# Replacements in a nanobody designed against YunG

Target, bacterial YunG: MDHVQRKQIYEALIKSWSIETSSKWTIENPAKGQCGVTALVVQDIYGGEIKKTKVRKAWHFYNFIDGQRFDFTEAQFNEKLNYMDIESNREEAFADTNEKQYSMLKKKITKELKLSFDS

Starting nanobody: QVQLVESGGGLVQPGGSLRLSCAASGRTSFFREVWGAAWFRQAPGQGLEAVATIFGEASIAYYADSVKGRFTISRDNSKNTLYLQMNSLRAEDTAVYYCAARETFGGGFKYWGQGTLVTVSS

Co-folded model of the target and the binder:
Amino acid sequence: MDHVQRKQIYEALIKSWSIETSSKWTIENPAKGQCGVTALVVQDIYGGEIKKTKVRKAWHFYNFIDGQRFDFTEAQFNEKLNYMDIESNREEAFADTNEKQYSMLKKKITKELKLSFDS
Amino acid sequence: QVQLVESGGGLVQPGGSLRLSCAASGRTSFFREVWGAAWFRQAPGQGLEAVATIFGEASIAYYADSVKGRFTISRDNSKNTLYLQMNSLRAEDTAVYYCAARETFGGGFKYWGQGTLVTVSS
Repeated sequence: MDHVQRKQIYEALIKSWSIETSSKWTIENPAKGQCGVTALVVQDIYGGEIKKTKVRKAWHFYNFIDGQRFDFTEAQFNEKLNYMDIESNREEAFADTNEKQYSMLKKKITKELKLSFDS
Repeated sequence: QVQLVESGGGLVQPGGSLRLSCAASGRTSFFREVWGAAWFRQAPGQGLEAVATIFGEASIAYYADSVKGRFTISRDNSKNTLYLQMNSLRAEDTAVYYCAARETFGGGFKYWGQGTLVTVSS
């Protein structure tokens, strides 16, 4: 994922995150509570792996694409993370969200990026 | 090193308008370069409330429900200044208003101004 693509997906995520994609969303911290749902949608679009690390008492999910870490929801934290890069999967990331939140984010990000999944 | 200074506060009647400004110094193009900027407010005896936020190069803006449709956040990169246009002011908008900004990726809002008082009263 090049610098231009990373910026495009990041701005699309900011536009797409809402209280409908996480109950913890706020105007000052739109990434709050979005890590599971975002990891799933990013994997839908770009493939790669989902990995996890422990942040305080909870798992934090993010993406590995072509051997590189992409944590689009890092901004939700006020502290530097210790990335353990523990193997994870869609089932674990989905347990951190629900079907309504996932479907909503997928719908919004697909529209913002002008993507089609009908091939 | 970076200083944020708010101005434009004052006494205004209900239904009136004010424009707050937040000038950045110590770093040219500061508001162009930060990931996010915001206006917060604190009424007497109350907690700090985010009023309006602006994110990214595309200037994606959000508003608290209490001010939506009445307030507009914007920035002027040529003047290195963040603005809050406040219309249809109400008594409950009375507060000290703070300009704030955050770096790209993580860390929360780390840059804060000292505040400007807005009083909405008959």

All structures and effects described here were predicted by a model, not measured, and real binding may differ.

## F55D

Binder F55, in CDR2, lay against target I14 and P30 and was replaced by aspartate. Per the model, F55D greatly lowered affinity relative to the starting design, which remained the reference (the best design so far). The variant could not be placed reliably, probably because a carboxylate suited this nonpolar patch poorly.

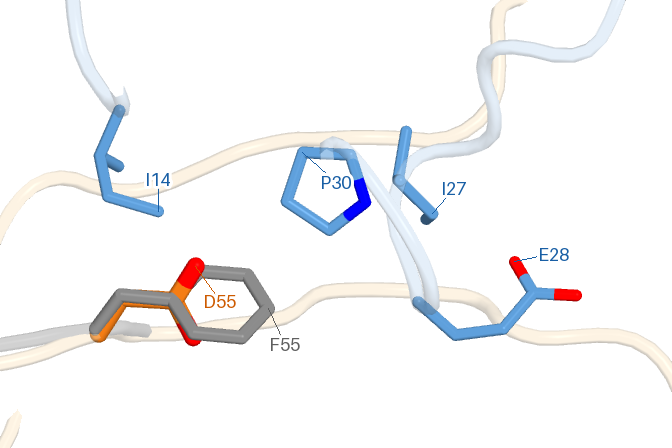
F55D laid onto the reference pose, with the old side chain gray, the new one orange and target I14, I27, E28 and P30 blue. Here and below, any dashes link polar atoms that lie close in one sampled model; some don't hold up in repeat predictions, and the text doesn't count them.

## F105V, G107L and G108S

In CDR3, F105 touched target Y10, G107 formed a backbone hydrogen bond with target F77, and G108 grazed target F77 and N78. Judged against the reference, the triple variant's predicted hold was looser. S108 met target N78, but V105 lacked a steady partner and L107 lost the hydrogen bond; either loss may have mattered.

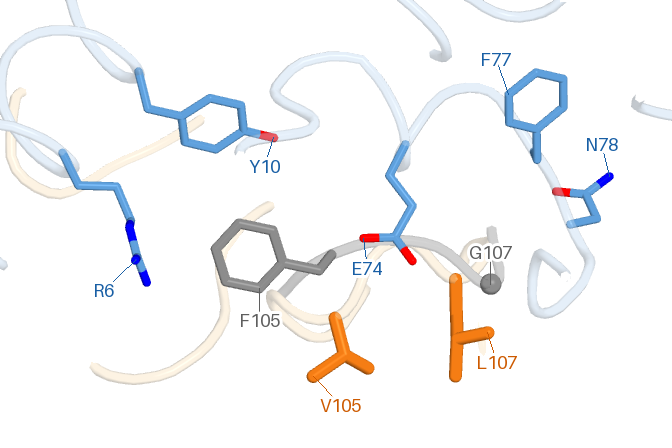
F105V and G107L with target R6, Y10, E74, F77 and N78.

## I60L

I60, in CDR2, nestled among target E11, I14 and K15. With leucine there, the binder was predicted to be a far looser partner. No dependable pose emerged, suggesting that this helix surface required isoleucine's shape as well as its hydrophobicity.

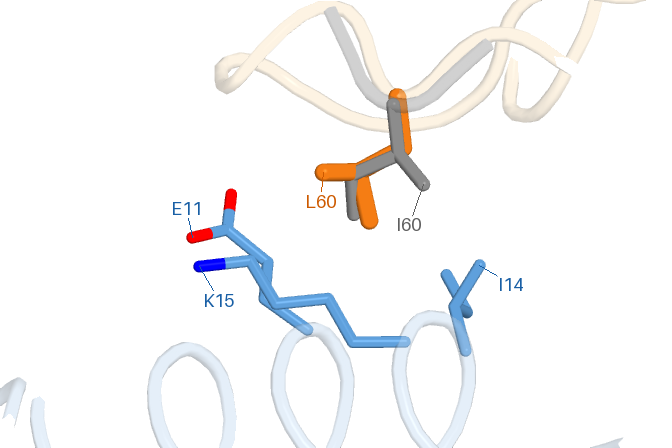
I60L with target E11, I14 and K15.

## T104Y

T104, in CDR3, had no lasting target contact and became tyrosine. The computed effect on binding was favorable, and this design became the reference. Y104 rested against target Y10, plausibly adding aromatic packing beyond threonine's reach.

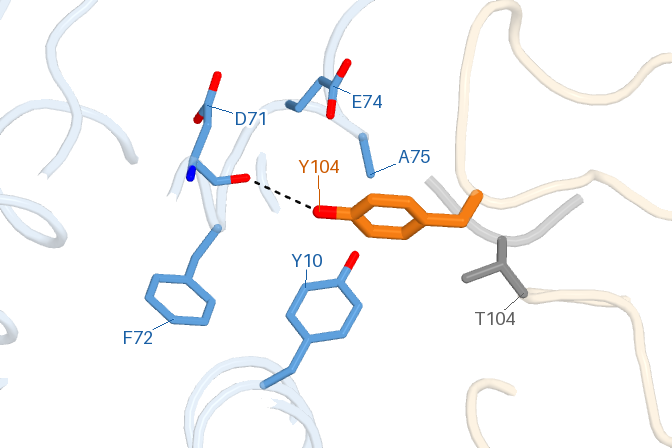
T104Y with target Y10, D71, F72, E74 and A75.

## G107S

In the new reference, binder G107 shared a backbone hydrogen bond with target N78. Changing it to serine left predicted affinity about the same, and the replacement was not kept. S107 only brushed target N78, so that bond seemed dispensable.

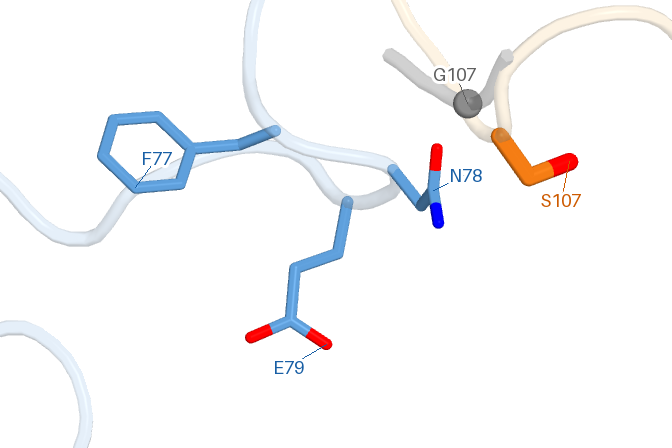
G107S with target F77, N78 and E79.

## E57D

E57, in CDR2, packed and formed a salt bridge with target K7, while its backbone hydrogen-bonded to target E11. Per the model, E57D lowered affinity. D57 kept both polar links but sat near the like charge of target E11, with which binder A58 and I60 lost contact; binder F55 also left target E28. The shorter acid may have displaced the loop.

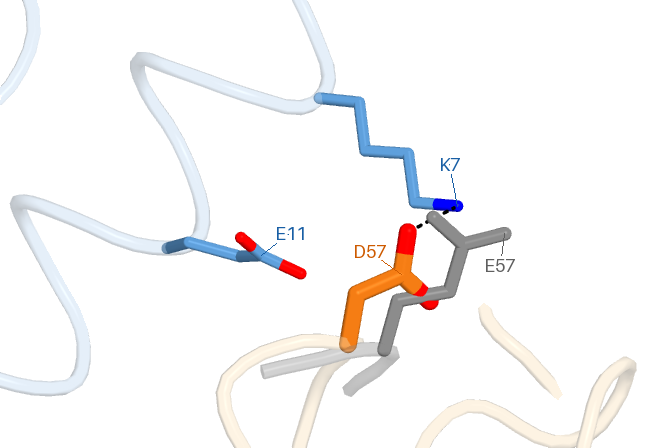
E57D with target K7 and E11.

## E57R

The same glutamate, partner of target K7 and E11, became arginine. Against the reference, this variant's modelled hold was far looser. R57 found no stable contact and binder A58 lost its bond to target E11, although binder Y62 reached target P30. Repulsion from target K7 was a likely contributor.

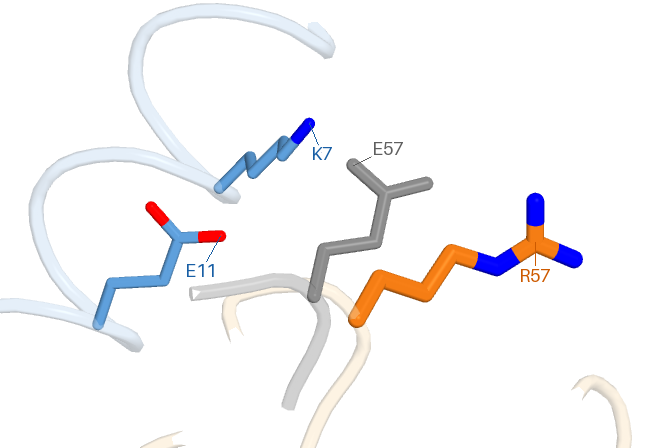
E57R with target K7 and E11.

## Y62V, G106N and G108V

Y62, in CDR2, hydrogen-bonded to the backbone of target I14 and packed against target I14, W25 and I27. In CDR3, G106 skimmed target N78, E79 and K80, and the G108 backbone bonded to target N78. Together, the replacements were expected to make a much weaker partner. The pose became uncertain; losing the tyrosine was a plausible cause, though not isolated here.

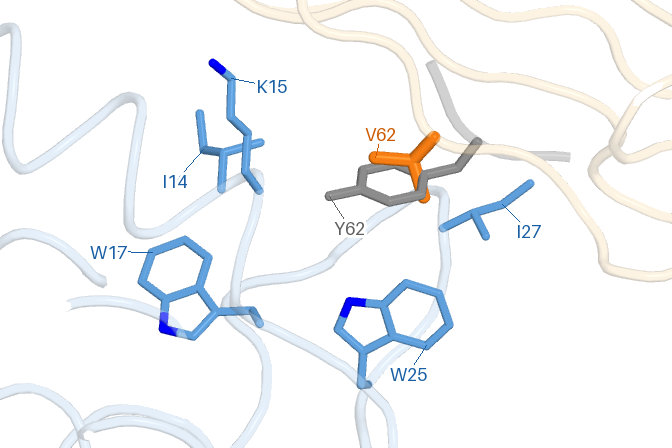
Y62V with target I14, K15, W17, W25 and I27.

## Y62D

Binder Y62, neighbor of target I14, W25 and I27, was next replaced alone, by aspartate. The predicted effect was strongly unfavorable. No reliable complex formed, presumably because a short acid could neither cover those nonpolar residues nor reach the target backbone.

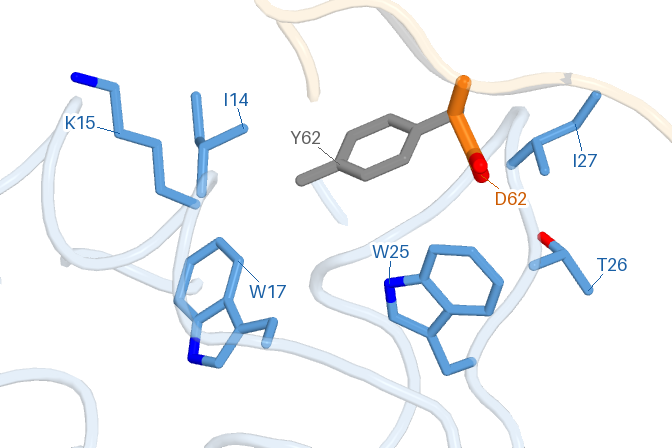
Y62D laid onto the reference pose, with target I14, K15, W17, W25, T26 and I27.

## W35F, G106Y and K110D

W35, in CDR1, hydrogen-bonded to target Y10 and lay against target Y10, I14 and A75. In CDR3, G106 grazed the target's N78–K80 loop and K110 had no steady contact. The three changes decreased the binder's computed affinity. Y106 reached target E74 and K80, binder F105 gained a backbone bond to target A75, and D110 stayed unengaged. F35 lost the hydrogen bond and target I14, but the cost could not be assigned to one replacement.

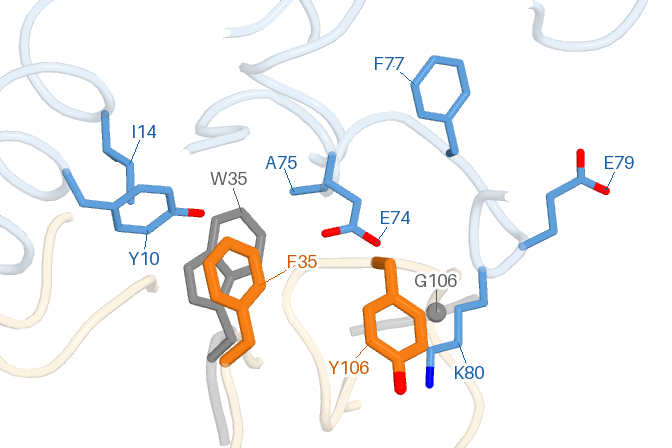
W35F and G106Y with target Y10, I14, E74, A75, F77, E79 and K80.

## W35F, G107S and K110D

Binder W35 and K110 were replaced as before, now alongside G107, the backbone partner of target N78. Per the model, affinity fell sharply. F35 retained only target Y10, and neither S107 nor D110 engaged steadily. Binder F55 and A58 also lost their links to target E28 and E11, respectively, suggesting a disturbance that spread to CDR2.

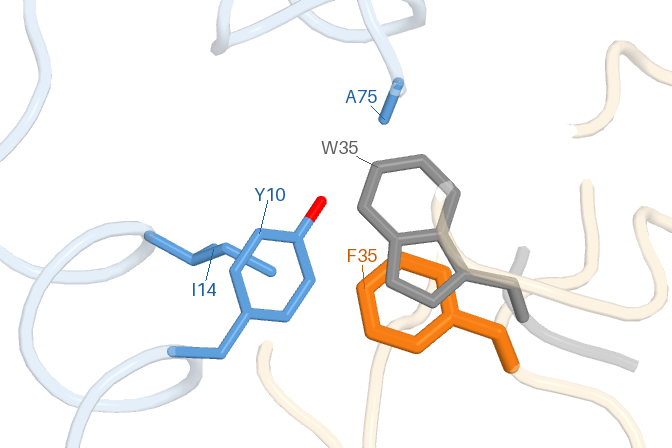
W35F with target Y10, I14 and A75.

## G106R

Binder G106, in light contact with target N78, E79 and K80, became arginine. Compared with the reference, the predicted hold was looser. R106 touched target K80 and formed a salt bridge with target E74, but binder A58 lost its bond to target E11. That loss, or reduced loop flexibility, may have outweighed the gains.

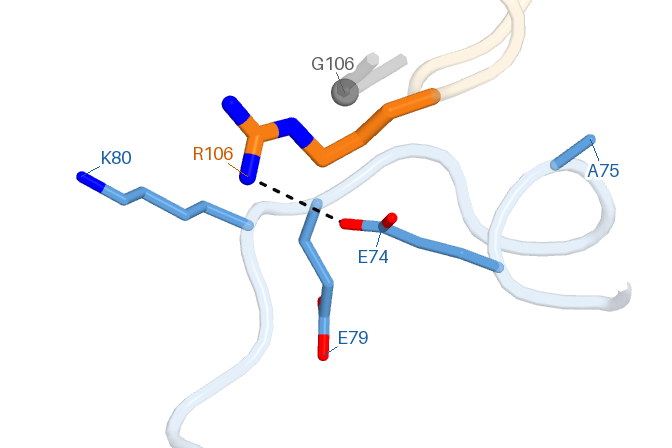
G106R with target E74, A75, E79 and K80.

## T53P

T53, in CDR2, touched target I27 and E28 and hydrogen-bonded to the former's backbone. With proline there, the binder was modelled as a weaker partner. P53 kept only the packing against target I27, so the missing hydroxyl probably mattered.

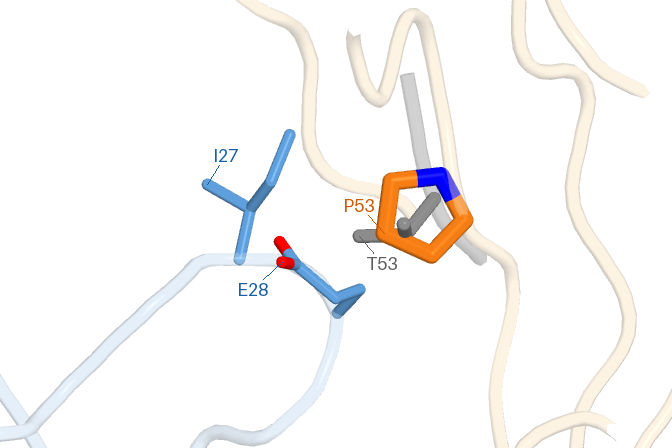
T53P with target I27 and E28.

## F55S, I60W and R102M

Binder F55 covered target I14, E28 and P30, and binder I60 met target E11, I14 and K15. R102, in CDR3, hydrogen-bonded to the backbone of target A75. The computed effect of replacing all three was very unfavorable. No trustworthy pose remained, perhaps through lost packing at position 55 and crowding at 60, though the effects were not separable.

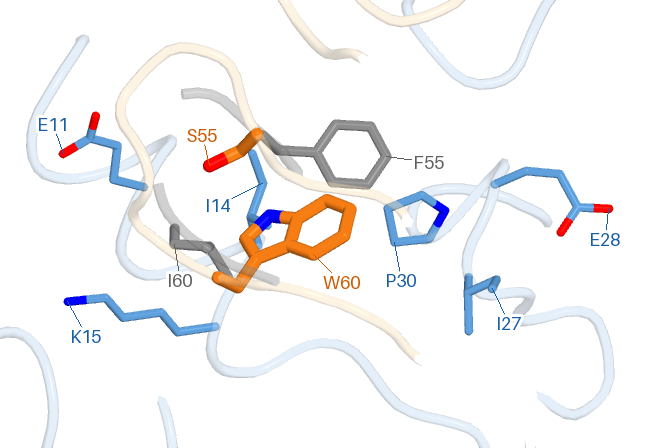
I60W and F55S laid onto the reference pose, with target E11, I14, K15, I27, E28 and P30.

## I60E

Binder I60, seated against target E11, I14 and K15, became glutamate. The change greatly decreased predicted affinity. The binder's placement was unresolved, consistent with a site that needed isoleucine's shape and disfavored another acid beside target E11.

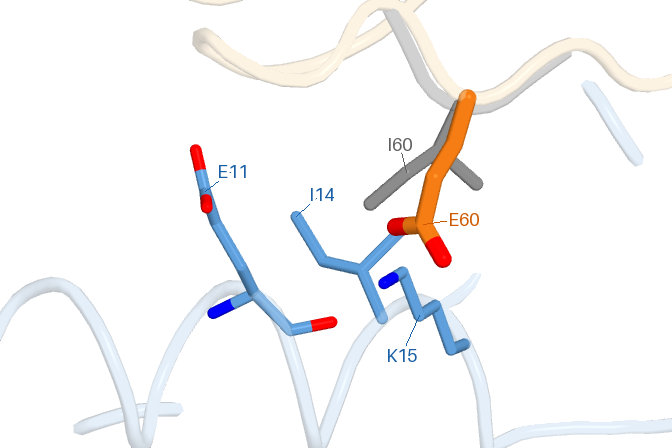
I60E laid onto the reference pose, with target E11, I14 and K15.

## W35F, A58R and G107S

Binder W35 contacted target Y10, I14 and A75, while the backbones of A58 (CDR2) and G107 bonded to target E11 and N78, respectively. Per the model, the replacements together raised affinity, and all three entered the reference.

F35 lay against target Y10 and I14, S107 met target N78, and R58 brushed target E11, E112 and S116. Binder F40, R102 and Y104 gained contacts with target E28, Y10 and K7, respectively, whereas binder F55 left target E28 and binder E57 lost target K7. The much weaker design that shared W35F and G107S had carried K110D instead of A58R, so adding arginine near target acids, retaining binder K110, or both may have helped.

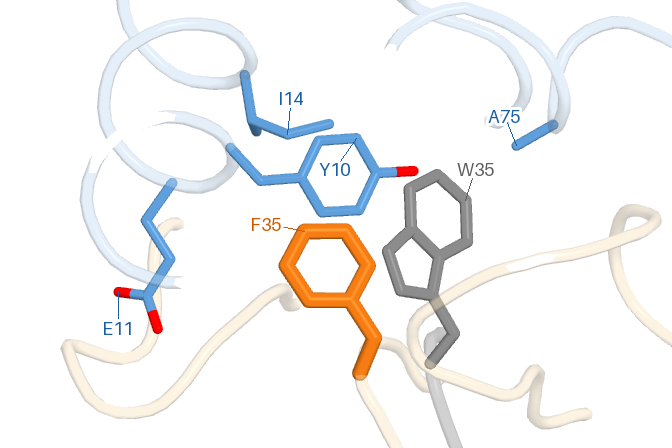
W35F with target Y10, E11, I14 and A75.

## F105W

Binder F105, now resting on target R6 and Y10, became tryptophan. Judged against the reference, the predicted hold was firmer, and the replacement was kept. W105 retained both contacts and added target K7, while the backbone of binder G106 bonded to target E74. The larger ring probably covered more of the helix.

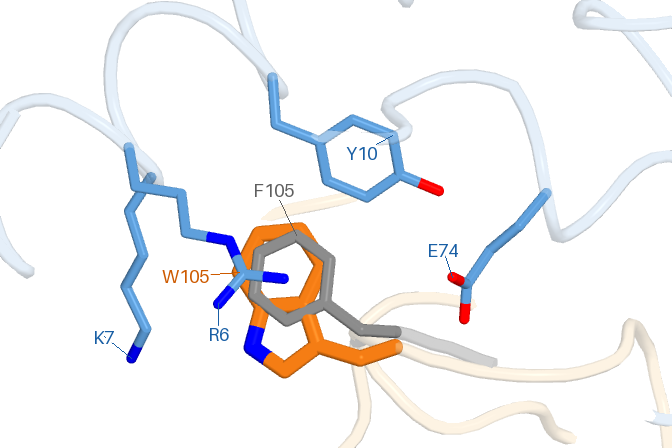
F105W with target R6, K7, Y10 and E74.

## W35F, A58R, T104Y, F105W and G107S combined

The best design overall carried these replacements and was predicted to bind far better than the start, with a confidently modelled interface.

Final nanobody: QVQLVESGGGLVQPGGSLRLSCAASGRTSFFREVFGAAWFRQAPGQGLEAVATIFGERSIAYYADSVKGRFTISRDNSKNTLYLQMNSLRAEDTAVYYCAAREYWGSGFKYWGQGTLVTVSS

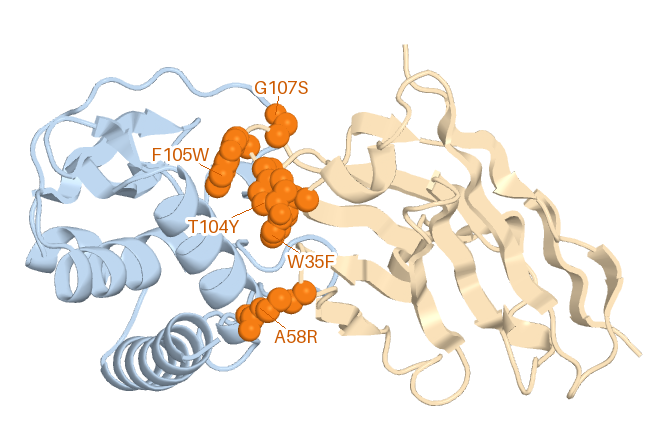
The final complex, with the target pale blue, the binder pale orange and side chains differing from the start as orange spheres.

The predictions favored a binder with large aromatics at 104 and 105, against the target helix bearing R6, K7 and Y10. In CDR2, they favored phenylalanine at 55, isoleucine at 60 and tyrosine at 62 around target I14, threonine at 53 for the backbone of target I27, and glutamate at 57. Binder F35, S107 and R58, which ultimately formed salt bridges with target E11 and E112, were supported only as a set.

The predictions disfavored acids at binder positions 55, 60 and 62, even leucine at 60, proline at 53, and aspartate or arginine at 57. Designs with bulky residues at 106 fared worse despite added contacts, as did those carrying K110D, although that replacement was never tested alone.